# Antibody Fv design against a DUF4258 domain-containing protein

Target, a DUF4258 domain-containing protein from a Syntrophomonadaceae bacterium: MDIVVSQHAIKRYRKRTFSFDQSDQEVEALLANVVQKGQILSRRPGDVWELKYRDSYVVVDIDIDSDKVTVITFLGDQVYRRWAKKKEIMPRYVPRKVAR

Starting Fv, numbered sequentially along its heavy (HC) and light (LC) chains: VH: EVKLVESGGGLVKPGGSLKLSCAASGFDIKNRYMSWVRQTADKRLEWVASIEPDGNIYYSGSVKGRFTISRDIARNILYLQMSSLRSEDTAMYYCARMSEFFKAFSYWGQGTLVTVSA VL: DVVVTQTPLSLPVSLGDQASISCRSSQSLLDSDGLNSLEWYLQKPGQSPKLLIYKASNRKSGVPDRFSGSGSGTDFTLKISRVEAEDLGVYYCFQALGDVFTFGGGTKLEIK

Predicted structure:
Amino acid sequence: MDIVVSQHAIKRYRKRTFSFDQSDQEVEALLANVVQKGQILSRRPGDVWELKYRDSYVVVDIDIDSDKVTVITFLGDQVYRRWAKKKEIMPRYVPRKVAR
Amino acid sequence: EVKLVESGGGLVKPGGSLKLSCAASGFDIKNRYMSWVRQTADKRLEWVASIEPDGNIYYSGSVKGRFTISRDIARNILYLQMSSLRSEDTAMYYCARMSEFFKAFSYWGQGTLVTVSA
Amino acid sequence: DVVVTQTPLSLPVSLGDQASISCRSSQSLLDSDGLNSLEWYLQKPGQSPKLLIYKASNRKSGVPDRFSGSGSGTDFTLKISRVEAEDLGVYYCFQALGDVFTFGGGTKLEIK
Repeated sequence: MDIVVSQHAIKRYRKRTFSFDQSDQEVEALLANVVQKGQILSRRPGDVWELKYRDSYVVVDIDIDSDKVTVITFLGDQVYRRWAKKKEIMPRYVPRKVAR
Repeated sequence: EVKLVESGGGLVKPGGSLKLSCAASGFDIKNRYMSWVRQTADKRLEWVASIEPDGNIYYSGSVKGRFTISRDIARNILYLQMSSLRSEDTAMYYCARMSEFFKAFSYWGQGTLVTVSA
Repeated sequence: DVVVTQTPLSLPVSLGDQASISCRSSQSLLDSDGLNSLEWYLQKPGQSPKLLIYKASNRKSGVPDRFSGSGSGTDFTLKISRVEAEDLGVYYCFQALGDVFTFGGGTKLEIK
């Protein structure tokens, strides 16, 4: 299977984990690992799926015909998602004291 | 654009050997879960063997120890080496590509006929 | 090995009828993701099998919405709401839980 990580997902990962010293390739590998080792949490309309691996949550598009998975966005880690759920808002910032 | 073309089928006696080929085009087999599936005259389908992108290999119990799946990545060809052939191995042999995430055969070739007869 | 059993073996219908095909598994096909590892294939006369439904209920792209898959665990059903001439052929269920895969015996959908 081919795994493609979008620029949007890389940007979201950095914003929501405060990870500034990782290369694009390192972030791509981390997000690709969620596809390879993660579990499905839910299905969204349009063949879009939510996946989780450890503390990483992503939204992917899965094309069965091409056997291609595109990581569309990074939803955050568990700390960020609990904060976002508590606020009942779409996440707009990452705690500045969390470094990865 | 995805095509799978099997070849190498024919008539062979019990105990004989035969090597099937599947020429793949429109994708690289290196990154794909590839399989052989056979269909007997009564229309039953039976999974035979698979090879994963990472090189892990699986066989059905009916062929394990007699058949060997392999691939030539540079030529983009999947192989099935069949040995110690039996009459019950008579079937149409399909090359198929499996979706790795969903474990479903999304592409099939046209098949090659193997007949094992005295 | 996991055994999947299809009924009926032959299903004669008139065009426009609803058709229903059953597939039963010797053990649960629910995987660790909460999805059922059960697919449906159609083989039209003179053709190779083609994927219709994956993970019990997901239609492959280009499959008409008159096809629907349902069920969970051990009992699964494929329904065709209004049979058309192009739907004729042999239908197979298929399980892919674990490392050994098995097909059902097939159901021939044919005109009365």

All structures and binding changes here are computed, reflecting how a structure prediction rates each variant's interface, and none is measured.

## The target's 64–66 loop and its neighbors

The first step substitutes Y to D at position 107, in HC CDR3, and is disfavored by the calculation. HC Y107 lies against target D65 and hydrogen bonds to its backbone. The variant cannot be placed reliably, but aspartate probably lacks the reach for these contacts and brings negative charge toward an acidic residue.

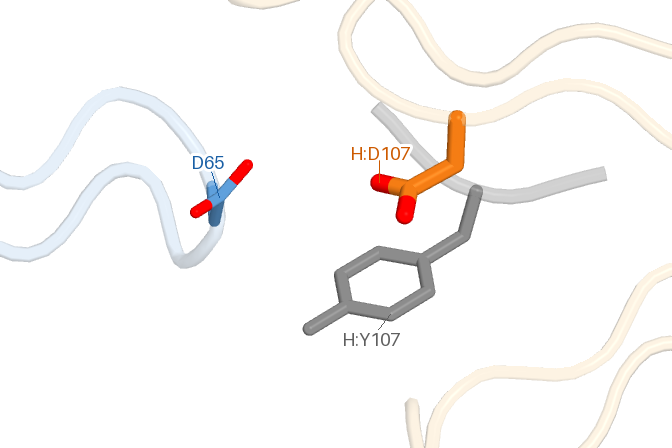
HC Y to D at position 107 near target D65, with the old side chain in gray, the new one in orange and target residues in blue. Here and below, any dashes link polar atoms that lie close in one sampled model; only those that persist from model to model count as bonds in the text.

The next step pairs R to T at position 32 in HC CDR1 with F to L at position 102 in HC CDR3. The calculation strongly disfavors it. In the parent sequence, HC R32 forms a salt bridge with target D2, hydrogen bonds to the S66 backbone and rests against D67, while HC F102 covers target W49, I62 and I64. No dependable complex emerges, so the lost charge, the lost ring or both could be responsible.

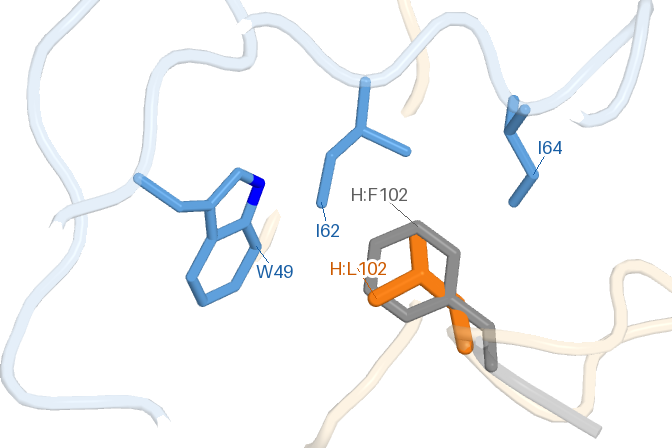
HC F to L at position 102, with target W49, I62 and I64.

## Around target I40 and R43

With N to Q at position 58, in LC CDR2, the calculation shows no real preference, and the parent sequence stays. HC aside from the change, the longer amide trades the hydrogen bond from LC N58 to target R43 for packing against that residue, and LC L35 loses contact with target I40.

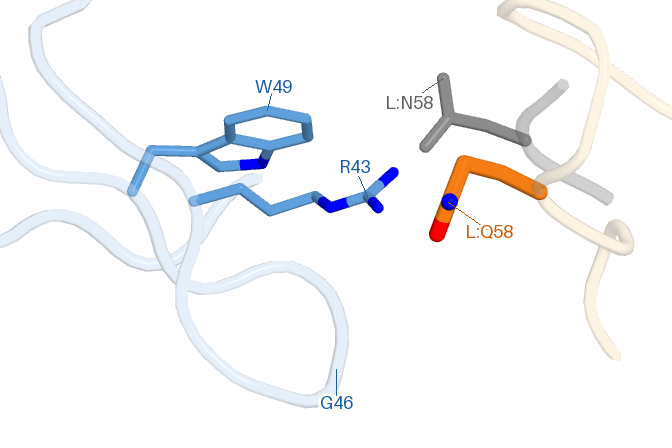
LC N to Q at position 58, with target R43, G46 and W49.

Combining S to R at position 99 in HC CDR3 with D to I at position 33 in LC CDR1 is heavily disfavored. HC S99 sits against target I64; LC D33 touches target Q39 and I40 and hydrogen bonds to the I40 backbone. The variant's placement is uncertain. Arginine may crowd a site occupied by a small residue, but its effect cannot be separated from the isoleucine's.

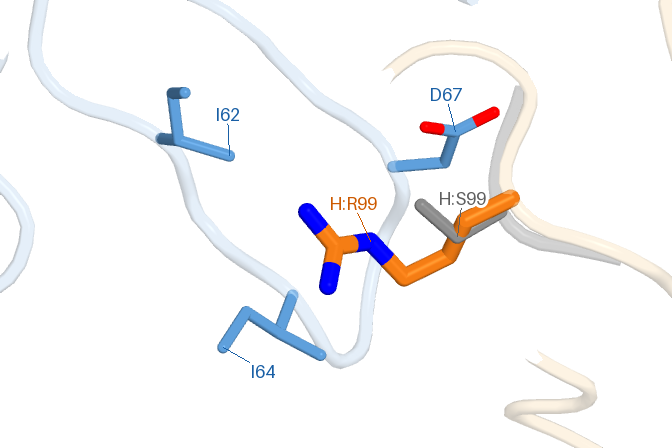
HC S to R at position 99, with target I62, I64 and D67.

The calculation favors Y to V at position 33 in HC CDR1 together with D to L at position 33 in LC CDR1, and this variant becomes the parent sequence. Neither tyrosine nor valine at the HC site contacts the target consistently. LC L33 gives up the aspartate's packing and holds target I40 through a backbone-to-backbone hydrogen bond, while LC N58 gains contact with target W49. Removing a charge beside hydrophobic I40 may help, though an indirect HC effect is also possible.

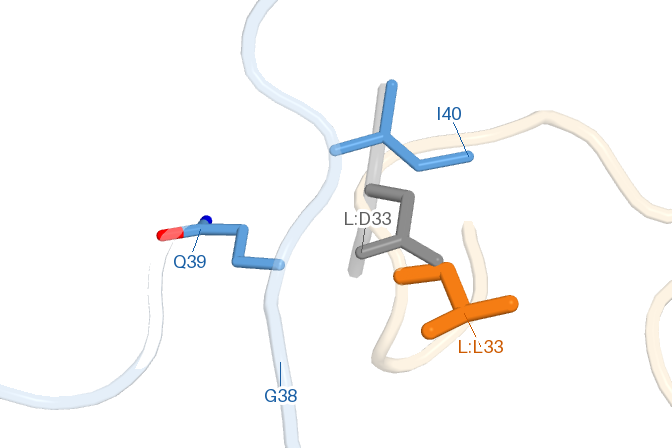
LC D to L at position 33, with target G38, Q39 and I40.

## The rim of the interface and the target's N-terminus

A step with S to D at position 106 in HC CDR3 and S to T at position 61 in LC CDR2 is strongly disfavored. HC S106 only grazes target I64, as LC S61 does D65. Such light contacts do not explain the result, and the variant has no reliable structure. Added negative charge near the target's acidic loop is one possible cause.

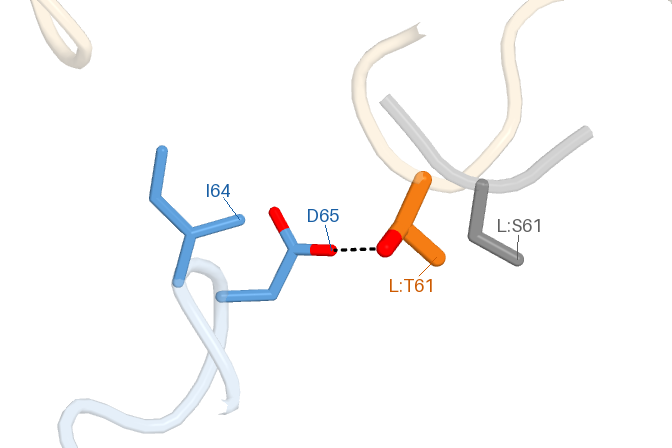
LC S to T at position 61, with target I64 and D65.

For E to N at position 100 in HC CDR3 with N to W at position 58 in LC CDR2, the calculation is again sharply unfavorable. HC E100 lies along target M1, hydrogen bonds to its backbone, and uses its own backbone to bond with D67. LC N58 bonds to target R43 and touches R43 and W49. The new complex is unresolved; asparagine might fall short of M1, or tryptophan might crowd its neighbors.

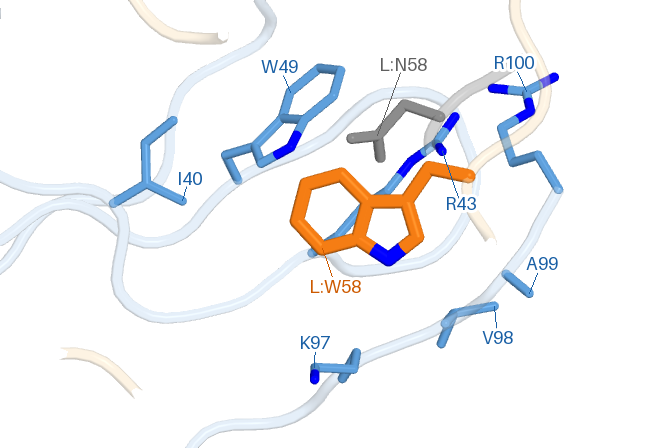
LC N to W at position 58, with target I40, R43, W49 and residues 97–100.

On its own, E to Y at position 100 of the HC is disfavored by the calculation. HC Y100 keeps the packing against target M1 and the backbone bond to D67, but loses the hydrogen bond to the M1 backbone. That bond apparently outweighs any repulsion between glutamate and nearby D67, perhaps because a carboxylate suits the target's amino terminus.

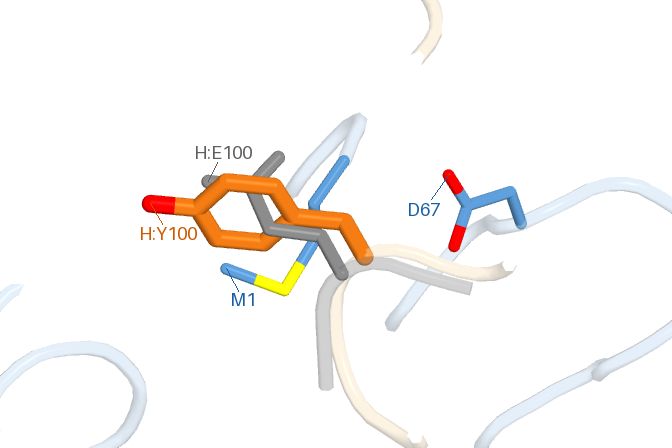
HC E to Y at position 100, with target M1 and D67.

## The W49, I62 and I64 surface

Two HC CDR3 substitutions, F to V at position 102 and Y to A at position 107, are jointly disfavored. HC V102 reaches only target I64, leaving W49 and I62, and HC A107 has no stable contact to replace the tyrosine's hold on D65. New contacts appear, from HC F101 to target V69 and from HC S106 and LC K60 to I64, but seemingly cannot make up for two missing rings.

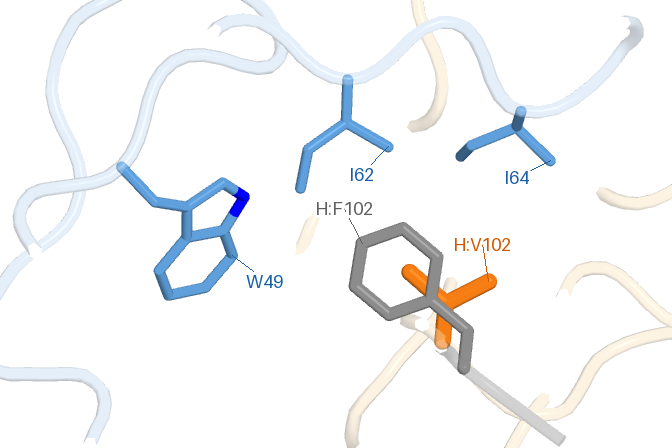
HC F to V at position 102, with target W49, I62 and I64.

The calculation strongly disfavors N to L at position 31 in HC CDR1 paired with Y to L at position 54 in the LC framework. HC N31 makes a backbone-to-backbone hydrogen bond with target M1, and LC Y54 leans on target I64. Leucine could in principle keep either contact, and without a trustworthy structure the cause remains open.

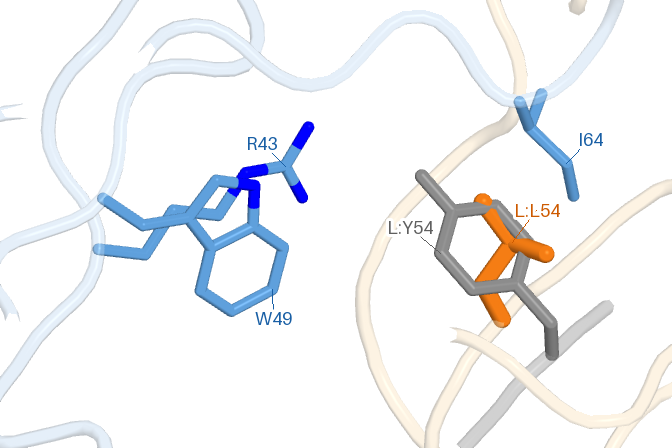
LC Y to L at position 54, with target R43, W49 and I64.

E to M at position 100 in the HC, alongside Y to W at position 54 in the LC, is also heavily disfavored. No convincing binding arrangement is predicted. Methionine lacks the carboxylate with which glutamate can bond to target M1, and tryptophan may fit poorly where tyrosine meets target I64. Either could contribute.

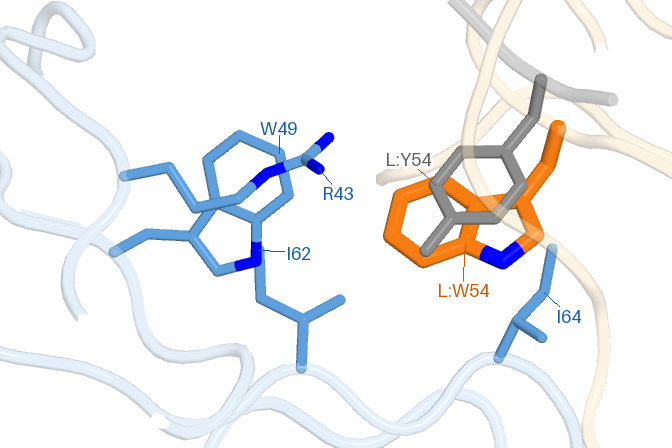
LC Y to W at position 54, with target R43, W49, I62 and I64.

## Light chain contacts at D65 and I40

The single substitution K to H at position 60, in LC CDR2, is favored by the calculation and enters the parent sequence. LC K60 forms a salt bridge with target D65, whereas histidine hydrogen bonds to D65 and packs against it. A compact, less flexible polar ring may suit this loop better than a long charged chain.

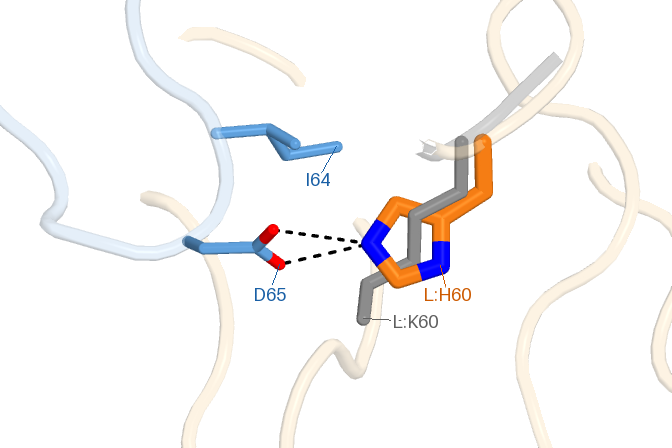
LC K to H at position 60, with target I64 and D65.

Making both L to F at position 33 and Y to S at position 54 in the LC is strongly disfavored. LC F33 retains the backbone bond to target I40 and adds packing on G38 and I40, but LC S54 hardly reaches I64, and LC H60 stops packing on D65. HC F101 gains target V69, and HC R32 shifts its backbone bond from S66 to D67, adding a salt bridge there. The missing tyrosine is a plausible cause, since every variant replacing it fares poorly, though it is never changed alone.

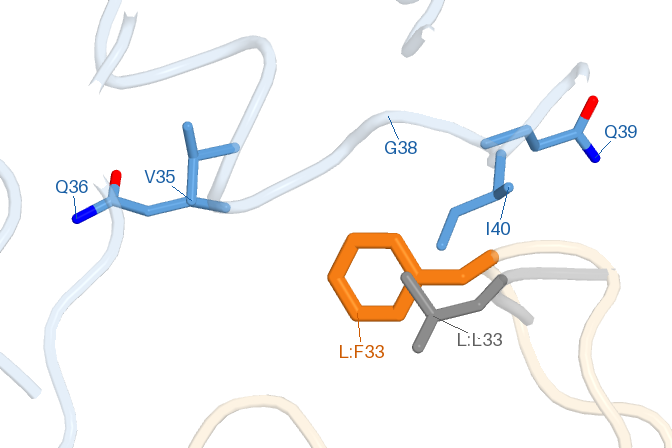
LC L to F at position 33, with target V35, Q36, G38, Q39 and I40.

## HC CDR3 around I64

In HC CDR3, S to V at position 99 with F to L at position 102 is markedly disfavored by the calculation. Both original residues touch target I64, and HC F102 also spans W49 and I62. The variant yields no dependable complex. Leucine at 102 is shared with an earlier strongly disfavored pair, which casts suspicion on it without isolating it.

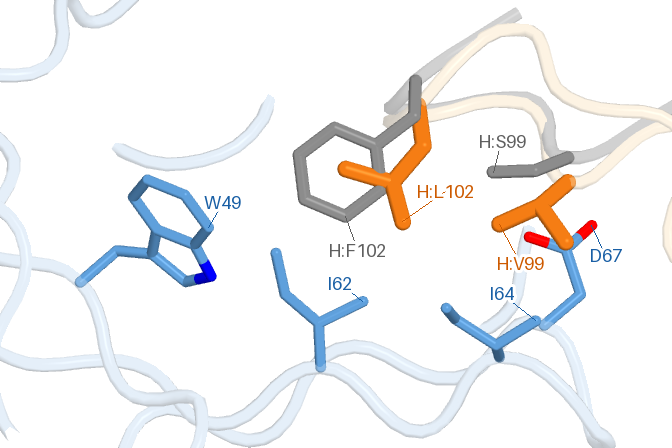
HC F to L at position 102 and S to V at position 99, with target W49, I62, I64 and D67.

S to N at position 99 with A to V at position 104, in the same loop, is favored and carried forward. HC N99 keeps the serine's contact with target I64 and adds hydrogen bonds to the I64 backbone and to D67. HC V104 packs against I64, which alanine only brushes, and LC L51 now meets I64 too. HC R32 moves its backbone bond from target S66 to D67 and gains a salt bridge with D67, while LC H60 loses its packing on D65. The two modest enlargements appear to complete the fit, though their shares are unknown.

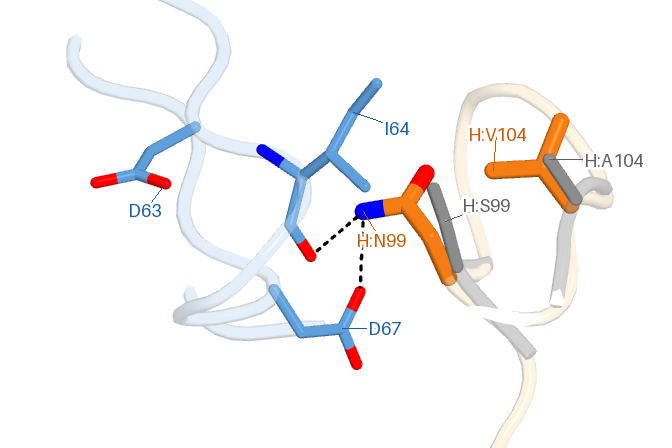
HC S to N at position 99 and A to V at position 104, with target D63, I64 and D67.

## The resulting interface

This last variant is the best overall, greatly favored over the start and with a confidently predicted interface. In the HC it carries Y to V at position 33, S to N at position 99 and A to V at position 104; in the LC, D to L at position 33 and K to H at position 60.

Final sequence: VH: EVKLVESGGGLVKPGGSLKLSCAASGFDIKNRVMSWVRQTADKRLEWVASIEPDGNIYYSGSVKGRFTISRDIARNILYLQMSSLRSEDTAMYYCARMNEFFKVFSYWGQGTLVTVSA VL: DVVVTQTPLSLPVSLGDQASISCRSSQSLLDSLGLNSLEWYLQKPGQSPKLLIYKASNRHSGVPDRFSGSGSGTDFTLKISRVEAEDLGVYYCFQALGDVFTFGGGTKLEIK

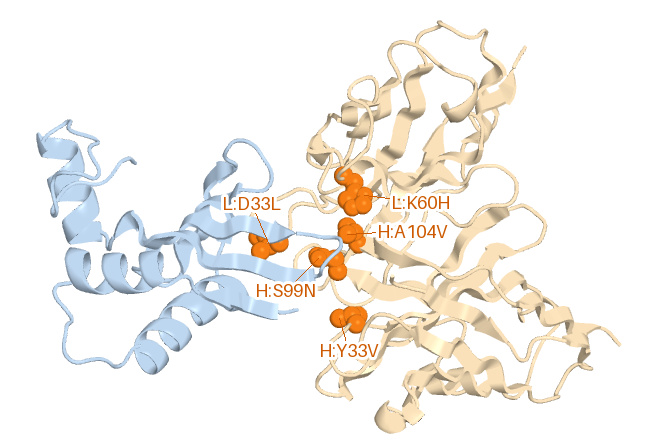
The final complex, with the target in pale blue, the binder in pale orange and side chains that differ from the start as orange spheres.

## What the target wants

The predictions favor aromatic cover for the target's hydrophobic strands. HC F101, never varied here, contacts target M1, V35, I40, L51, I62 and V69, and HC F102 spans W49, I62 and I64. Target I64 is the hub, also surrounded by HC N99 and V104 and LC L51, Y54 and H60. At target I40, the favored design has leucines at LC 33 and 35, the former bonding through its backbone.

Around this core, the predictions favor well-placed polar groups: HC R32 for target D2 and D67, a glutamate at HC 100 for M1, and a short amide at HC 99 for the I64 backbone and D67. Target D65 takes hydrogen bonds from HC R97, HC Y107 and LC H60. An amide of either length serves at LC 58, beside target R43.

The predictions argue against shrinking HC F102 or Y107, replacing HC E100 or LC Y54, and adding acidic residues near the target's 64–66 loop. Much of that evidence comes from paired substitutions, so it is firmest for HC E100 and Y107, each of which is also changed alone.